The target was an SCP domain-containing protein from Bacteroidota, possibly a single domain of a longer chain. Its binding site combined a helical face, an exposed strand and the loops around them. The binder was a nanobody, numbered here sequentially along its chain.

Target sequence: MKLMKALRLLFILPLLLTACKDKEAFVQIKSSENLLYQEIRDYRNSQGLKGSFTHQFILVGEAQIYSYKMANGAVEPGTEGLAEHWLKLNEKWNFYNQAALILKSDLSAPSSVFNRILELPGADSVLLAEVNQCGVGIESDASGMNYVTILLAKADS

Starting nanobody: QVQLQESGGGLVQPGGSLRLSCAASGSTFSIYIMGWYRQAPGKQREQVATITSGGSTLYADSVKGRFTISRDNAKNTVYLQMNSLKPEDTAVYYCNAYRSTPYAIPPTSWGQGTQVTVSS

This is the structural model for those sequences.
Amino acid sequence: MKLMKALRLLFILPLLLTACKDKEAFVQIKSSENLLYQEIRDYRNSQGLKGSFTHQFILVGEAQIYSYKMANGAVEPGTEGLAEHWLKLNEKWNFYNQAALILKSDLSAPSSVFNRILELPGADSVLLAEVNQCGVGIESDASGMNYVTILLAKADS
Amino acid sequence: QVQLQESGGGLVQPGGSLRLSCAASGSTFSIYIMGWYRQAPGKQREQVATITSGGSTLYADSVKGRFTISRDNAKNTVYLQMNSLKPEDTAVYYCNAYRSTPYAIPPTSWGQGTQVTVSS
């Protein structure tokens, strides 16, 4: 009986620590980030993609972190550092069908940002990917330049 | 547009080994990040192993020390050596490939899958 109780306690403790770590994520979705997500969602709907497409807190947090790193010069603007970001994310979460878009621009209005994104080569293949999760992160540098990260992924439930 | 074809799946006893291959065509293999996922009936598709274009590797905890991912850029092929197989390794194994452009990461390409069955 003692061994059975100790074994159950050991299994419970790691699960509780994992849940606490997840709940400590301070993700505040900015109005501009949510509005850009809505532009993407509405575009997908207009192209006939009516399935689940949520603005998912984990992807928002990761997108915000990557945009912050670009804004502060910790990574070069663009996708080069993003592959490592996805690898680390997938150590903990089972996302797949990953797709992404990066924009560096002095535009700030969400509709203007979305229109500029549509001008990027290959934007449609990313925006219309077979995914059900989205995260938008937007950070600014001291010069007023904006760094936009759009992360898209699929997660099975 | 890269095209992927898996091979090497089959039926194996617990403790046995299999080597999966994934042949790529239709694009430059060396720039792709390659990986293996698996999906058992009624379960989530899960990452098994990933290898970057530079050769860095990542493994799921459940397969570390038993599985090895490798690539041969000259043959446009990625491999998954699976040793010490267990019944819980039974799944369809999918190869995937993706790459980045300066401003975009297009969705990953998938193979058709190969069945691995570890009989108890």
């Amino acid at each position: 009986m003692k061994l059975m109780k100790a074994l159950r306690l050991l299994f419970i403790l790691p699960l509780l620590l994992t849940a606490c770590k997840d709940k400590e994520a301070f993700v505040q979705i900015k109005s501009s980030e949510n509005l850009l997500y809505q532009e993407i969602r509405d575009y997908r709907n207009s192209q006939g993609l009516k399935g689940s497409f949520t603005h998912q807190f984990i992807l928002v947090g990761e997108a915000q972190i990557y945009s912050y790193k670009m804004a502060n010069g910790a990574v070069e603007p663009g996708t080069e550092g993003l592959a490592e970001h996805w690898l680390k994310l997938n150590e903990k979460w089972n996302f797949y069908n990953q797709a992404a878009l990066i924009l560096k621009s002095d535009l700030s209005a969400p509709s203007s940002v979305f229109n500029r994104i549509l001008e990027l080569p290959g934007a449609d293949s990313v925006l219309l990917a077979e995914v059900n999760q989205c995260g938008v992160g937007i950070e600014s540098d001291a010069s007023g330049m904006n760094y936009v990260t759009i992360l898209l992924a699929k997660a099975d439930s | 547009q890269v095209q992927l074809q898996e091979s090497g799946g089959g039926l194996v006893q617990p403790g046995g080994s299999l080597r999966l291959s994934c042949a790529a065509s239709g694009s430059t293999f060396s720039i792709y990040i390659m990986g293996w996922y698996r999906q058992a009936p009624g379960k989530q598709r899960e990452q098994v192993a990933t290898i970057t274009s530079g050769g860095s590797t990542l493994y799921a905890d459940s397969v570390k020390g038993r599985f090895t991912i490798s690539r041969d850029n000259a043959k446009n092929t990625v491999y998954l050596q699976m040793n010490s197989l267990k019944p819980e390794d039974t799944a369809v194994y999918y190869c995937n490939a993706y790459r980045s452009t300066p401003y975009a990461i297009p969705p990953t390409s998938w193979g058709q899958g190969t069945q691995v069955t570890v009989s108890s």

Initially, the nanobody's CDR3 formed backbone hydrogen bonds with target T79, A100 and I102, its CDR2 rested on target L87 and E91, and its framework met target Y96. Each step made substitutions in the template, the best nanobody so far. All structures and binding changes were computed, and none was checked by measurement.

## Step 1: L58->K + T108->L

In CDR2, L58 lay against target L87 and E91, while T108 in CDR3 met target N97. A first look predicted that the pair hurt binding badly. No reliable pose emerged, so neither substitution could be singled out.

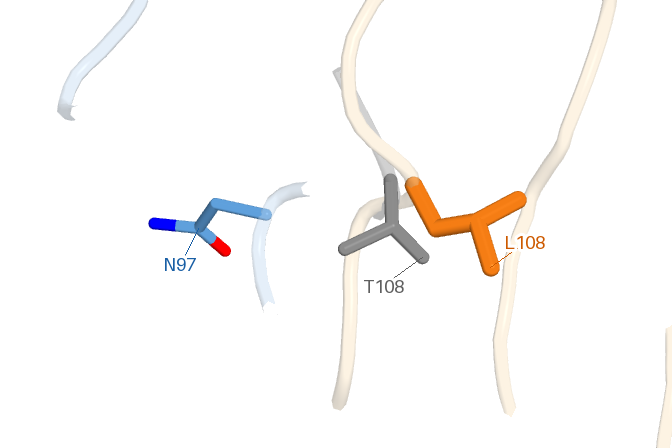
T108->L near target N97, with the old side chain gray, the new one orange and target residues blue. The close-ups each come from a single predicted structure, whose polar contacts are dashed; a bond that most other predictions lack is treated as absent in the text.

## Step 2: P102->L + P107->I

Both prolines belonged to CDR3: P102 paired its backbone with target T79, and P107 contacted target S125 and A129. The predicted consequence was greatly weakened binding. The complex became uncertain, perhaps because the loop lost rigidity.

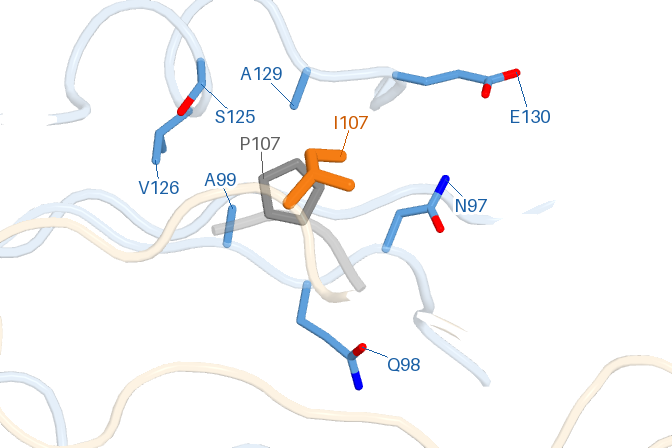
P107->I near target N97, S125 and A129.

## Step 3: S100->G

S100 in CDR3 only grazed target T79. With glycine, the modelled hold on the target loosened sharply, leaving no trustworthy pose. So faint a contact could hardly explain this, but glycine's flexibility may have unsettled the loop.

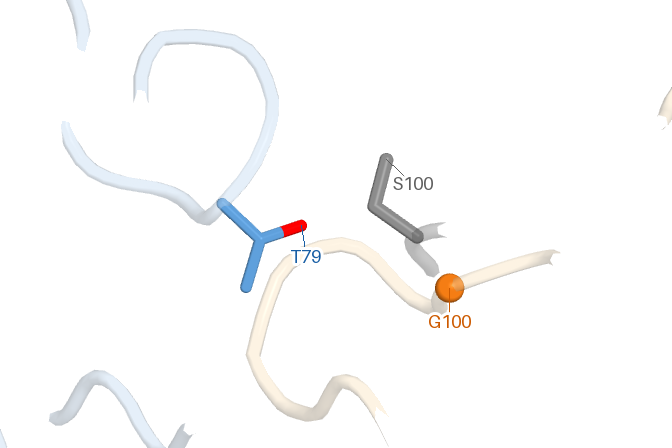
S100->G near target T79.

## Step 4: Y98->V + Y103->F

In CDR3, Y98 brushed target W86, and Y103 paired its backbone with target I102. In the prediction, this combination seemed to hurt binding. F103 kept the pairing and packed against target G78 and I102, but V98 made no lasting contact. Packing against target Y96, N97 and S125 also diminished, suggesting a wider shift.

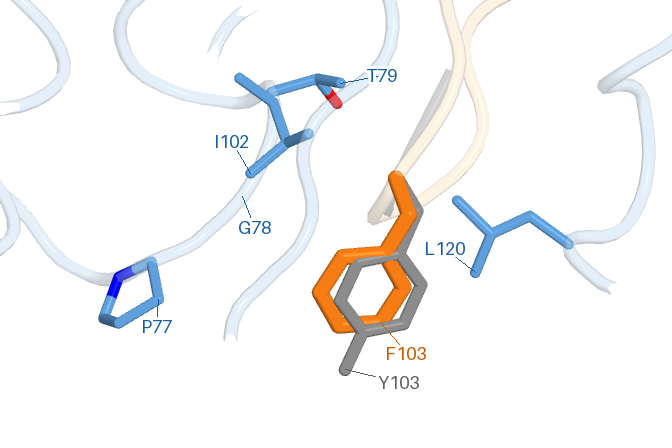
Y103->F near target G78 and I102.

## Step 5: Y103->M + I105->R

Y103 shared a backbone hydrogen bond with target I102. I105, also in CDR3, shared one with target A100 and nestled against target T79, L82 and A100. The computed result was far weaker binding. No dependable pose remained; arginine's charge plausibly clashed with this mostly nonpolar patch, though methionine may have contributed.

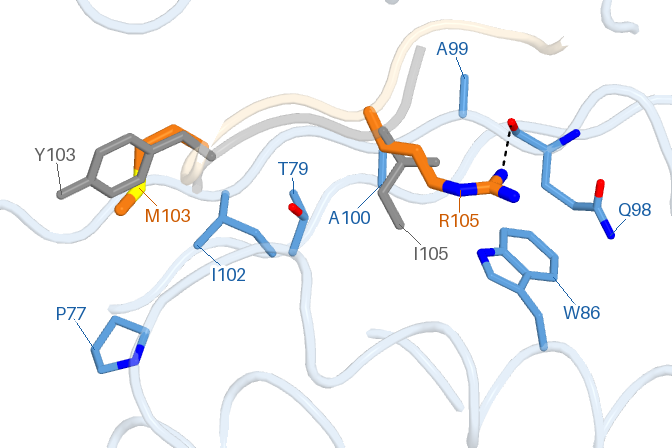
Y103->M + I105->R near target T79, W86, A100 and I102.

## Step 6: T50->L + P107->L

T50 in CDR2 rested on target L87, and P107 on target S125 and A129. With two leucines, the predicted grip loosened. L50 met target A83 instead, and L107 merely skimmed target S125, so the larger side chains apparently fitted less well.

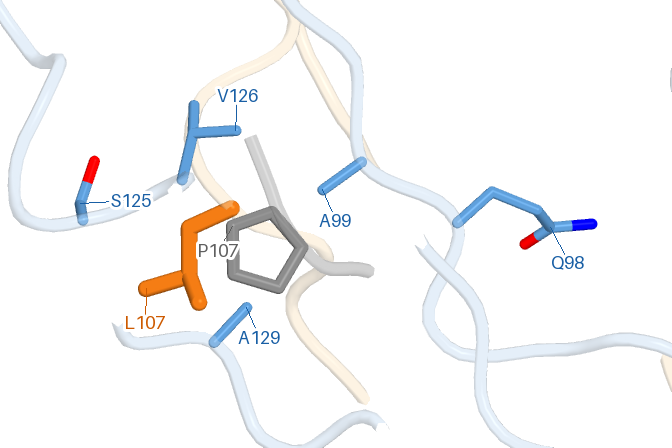
P107->L near target S125 and A129.

## Step 7: P102->K + P106->L

P102 paired with the backbone of target T79, while P106 in CDR3 lightly touched target Q98, A99, S125 and V126. The pair was predicted to help binding and became the template. K102 added a backbone hydrogen bond to target T79, possibly because lysine has the amide hydrogen that proline lacks. L106 remained in light contact, while neighboring binder residues gained packing against target A99, I102 and V126. Neither substitution was tested alone.

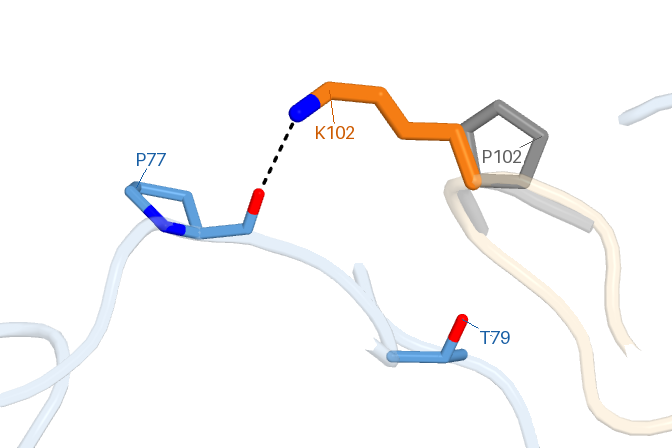
P102->K near target P77 and T79.

## Step 8: K102->G + I105->W

K102 hydrogen-bonded to target T79, and I105 sat against target T79, L82, A99 and A100. The expected consequence was weakened binding. W105 additionally reached target A83, W86 and Q98, but binder positions 101 and 102 each lost a backbone bond to target T79. Extra bulk, extra flexibility or both may have displaced the loop.

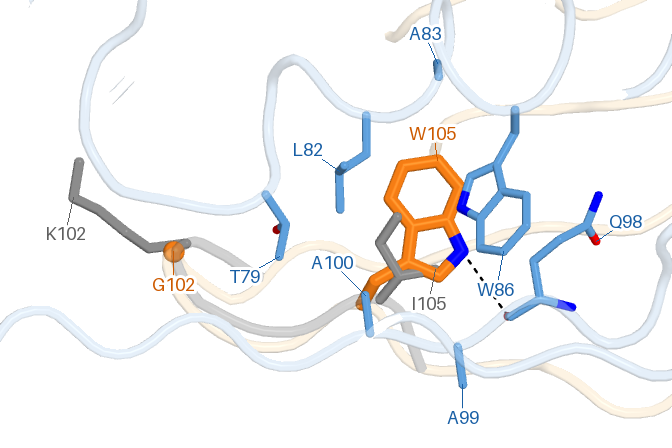
K102->G + I105->W near target T79, L82, W86 and A100.

## Step 9: L58->I + P107->W

L58 contacted target L87 and E91, and P107 lay on target S125, V126 and A129. With these substitutions, the computed hold slackened greatly. There was no credible pose to inspect, although tryptophan may have been too large for proline's place.

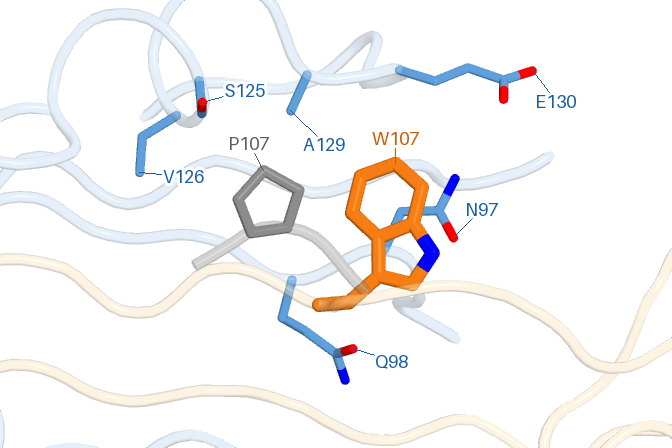
P107->W near target S125, V126 and A129.

## Step 10: I33->V

I33 in CDR1 just reached target A83. Trimming it to valine seemed to help predicted binding, and the change was carried forward. V33 had no persistent target contact, but framework Q47 gained a backbone hydrogen bond to target N94. The smaller residue may have let the nanobody settle differently.

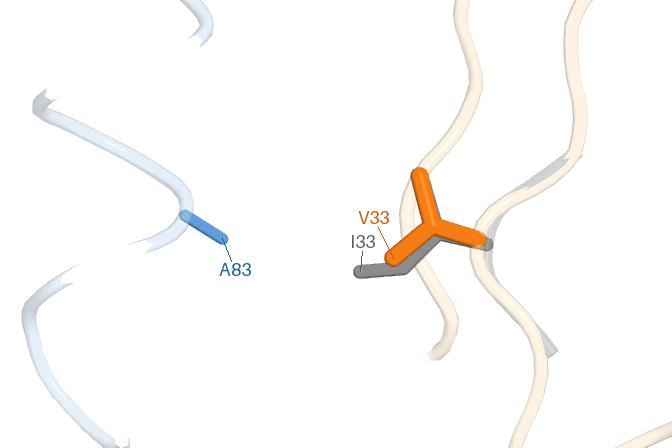
I33->V near target A83.

## Step 11: Y32->I

Y32 in CDR1 had no stable contact with the target. The substitution roughly preserved modelled binding, and the template was retained. I32 grazed target A83. New hydrogen bonds elsewhere, to target N90, N97 and Q98, perhaps offset lost packing against target L87, Y96 and A99.

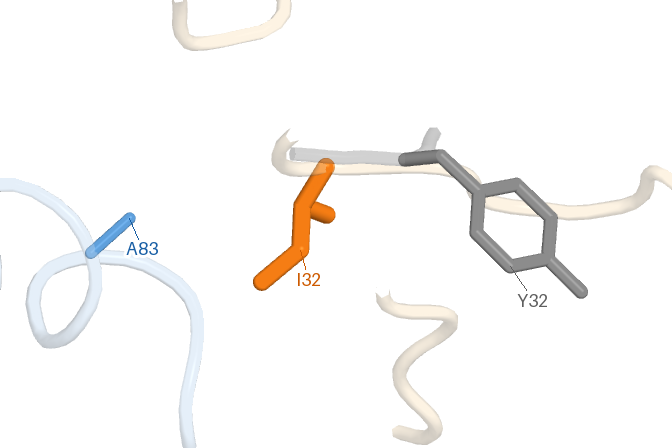
Y32->I near target A83, with the old binder laid onto the new pose.

## Step 12: L58->Y + T108->Q

L58 spanned target L87 and E91, while T108 now only brushed target N97 and Q98. The predicted hold was essentially unchanged, so the template stayed. Y58 kept only the target L87 contact, and Q108 packed on target N97 and hydrogen-bonded to target Q98. Gains and losses, including several in the framework, apparently balanced.

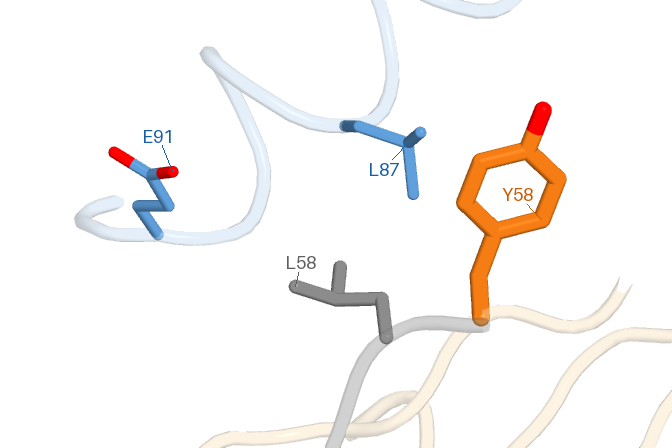
L58->Y near target L87 and E91.

## Step 13: L58->I + P107->G

L58 again started against target L87 and E91, and P107 against target S125, V126 and A129. This pair seemed to hurt computed binding severely. I58 retained only target L87, and G107 lost its footing altogether. Glycine probably sacrificed both packing and stiffness, though L58->I, shared with step 9, could also have been costly.

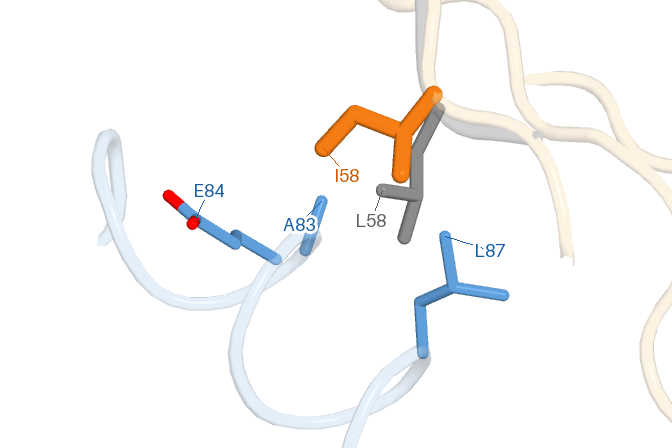
L58->I near target A83, E84 and L87, with the old binder laid onto the new pose.

## Step 14: Y103->N

Besides its backbone pairing, Y103 now packed against target G78 and I102. The predicted effect of asparagine was weaker binding. N103 kept the pairing, added a hydrogen bond to the backbone of target I102 and met target L120. These evidently did not replace the ring's broad packing.

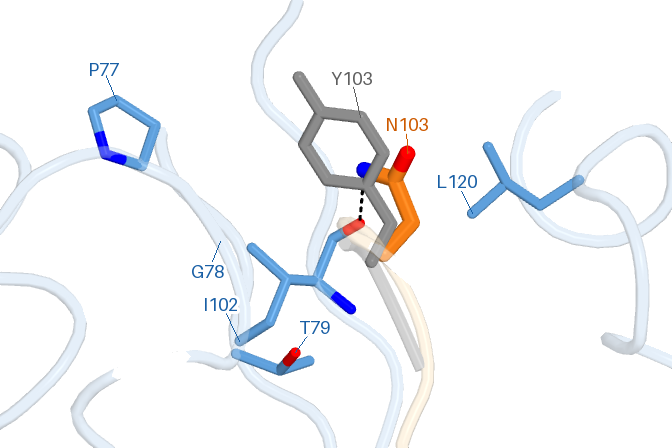
Y103->N near target G78, I102 and L120.

## Step 15: Y103->Q + T108->V

Y103 covered target G78 and I102, and T108 skimmed target N97 and Q98. With both replaced, the modelled grip loosened. V108 packed on target N97, while Q103 kept its backbone bond but traded the ring's contacts for target L120. This resembled step 14, although framework contacts shifted too.

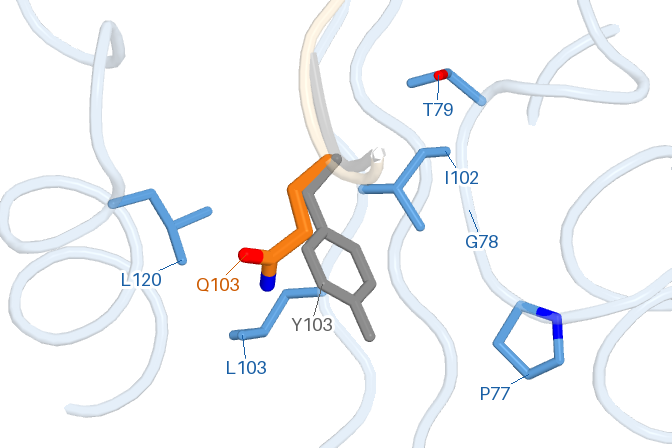
Y103->Q near target G78, I102 and L120.

## Step 16: Y32->I + Y98->P

Y32 had no regular target partner, and Y98 lightly touched target A83. Together the substitutions were predicted to help binding, giving a new template. I32 packed against target L82 and A83, P98 against target W86, and binder V33 against target A83 and W86. Because Y32->I alone had been neutral, proline probably enabled the gain, perhaps by shaping CDR3 and letting CDR1 approach the helix.

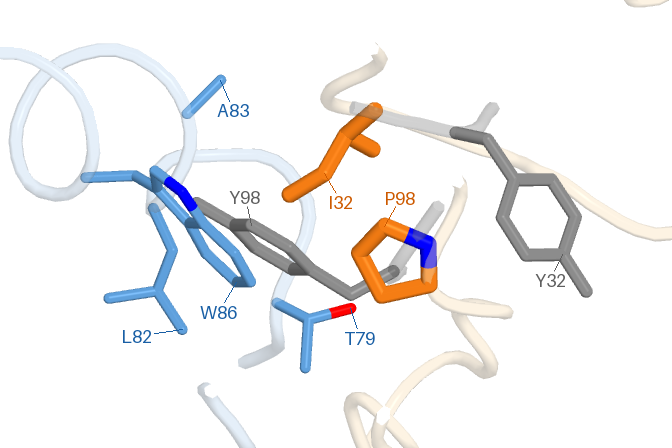
Y32->I + Y98->P near target L82, A83 and W86, with the old binder laid onto the new pose.

## Step 17: P107->S

P107 now rested on target N97, A99 and A129. The computed consequence of serine was weakened binding. S107 hydrogen-bonded to the backbone of target N97 but gave up proline's packing, and binder V33 and I105 lost contact with target W86. The rigid ring had probably supported the fit beyond its own neighbors.

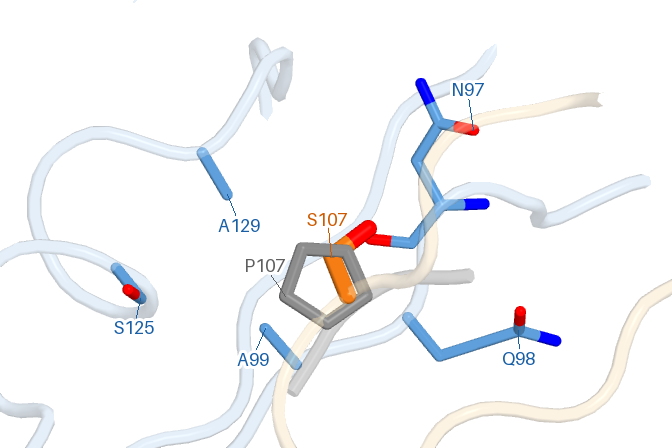
P107->S near target N97, A99 and A129.

## What the predictions favored

The best design came from step 16 and carried Y32->I + I33->V + Y98->P + P102->K + P106->L. It had a confidently modelled interface and far better predicted binding than the starting nanobody.

Final nanobody: QVQLQESGGGLVQPGGSLRLSCAASGSTFSIIVMGWYRQAPGKQREQVATITSGGSTLYADSVKGRFTISRDNAKNTVYLQMNSLKPEDTAVYYCNAPRSTKYAILPTSWGQGTQVTVSS

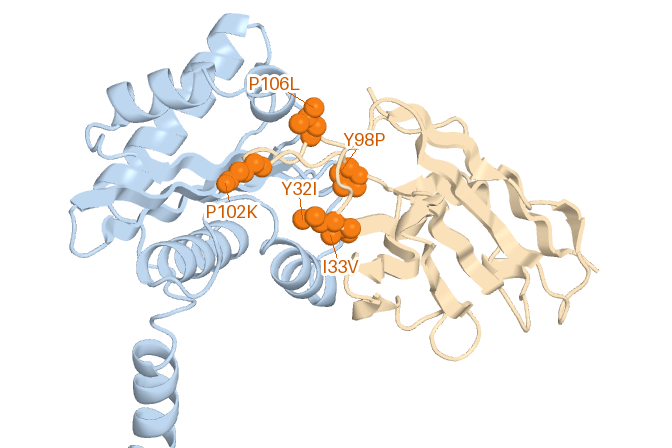
The final complex, with the target pale blue, the binder pale orange and the side chains that differ from the start as orange spheres.

The predictions favored a CDR3 whose backbone at positions 102, 103 and 105 paired with target T79, I102 and A100, respectively. Around those bonds, they favored tyrosine at binder position 103, a moderately sized hydrophobic residue at 105 and proline at 107. On the helix, compact nonpolar residues at binder positions 32, 33 and 98 covered target L82, A83 and W86, while binder T50 and L58 met target L87. Framework Y37, Q47 and W110 supplied hydrogen bonds around target N90 to N97.

The models argued against glycine in CDR3, polar amides in place of binder Y103, and replacing binder I105 or P107, although much of that evidence came from paired substitutions. An added hydrogen bond was not enough to improve predicted binding when close packing was lost.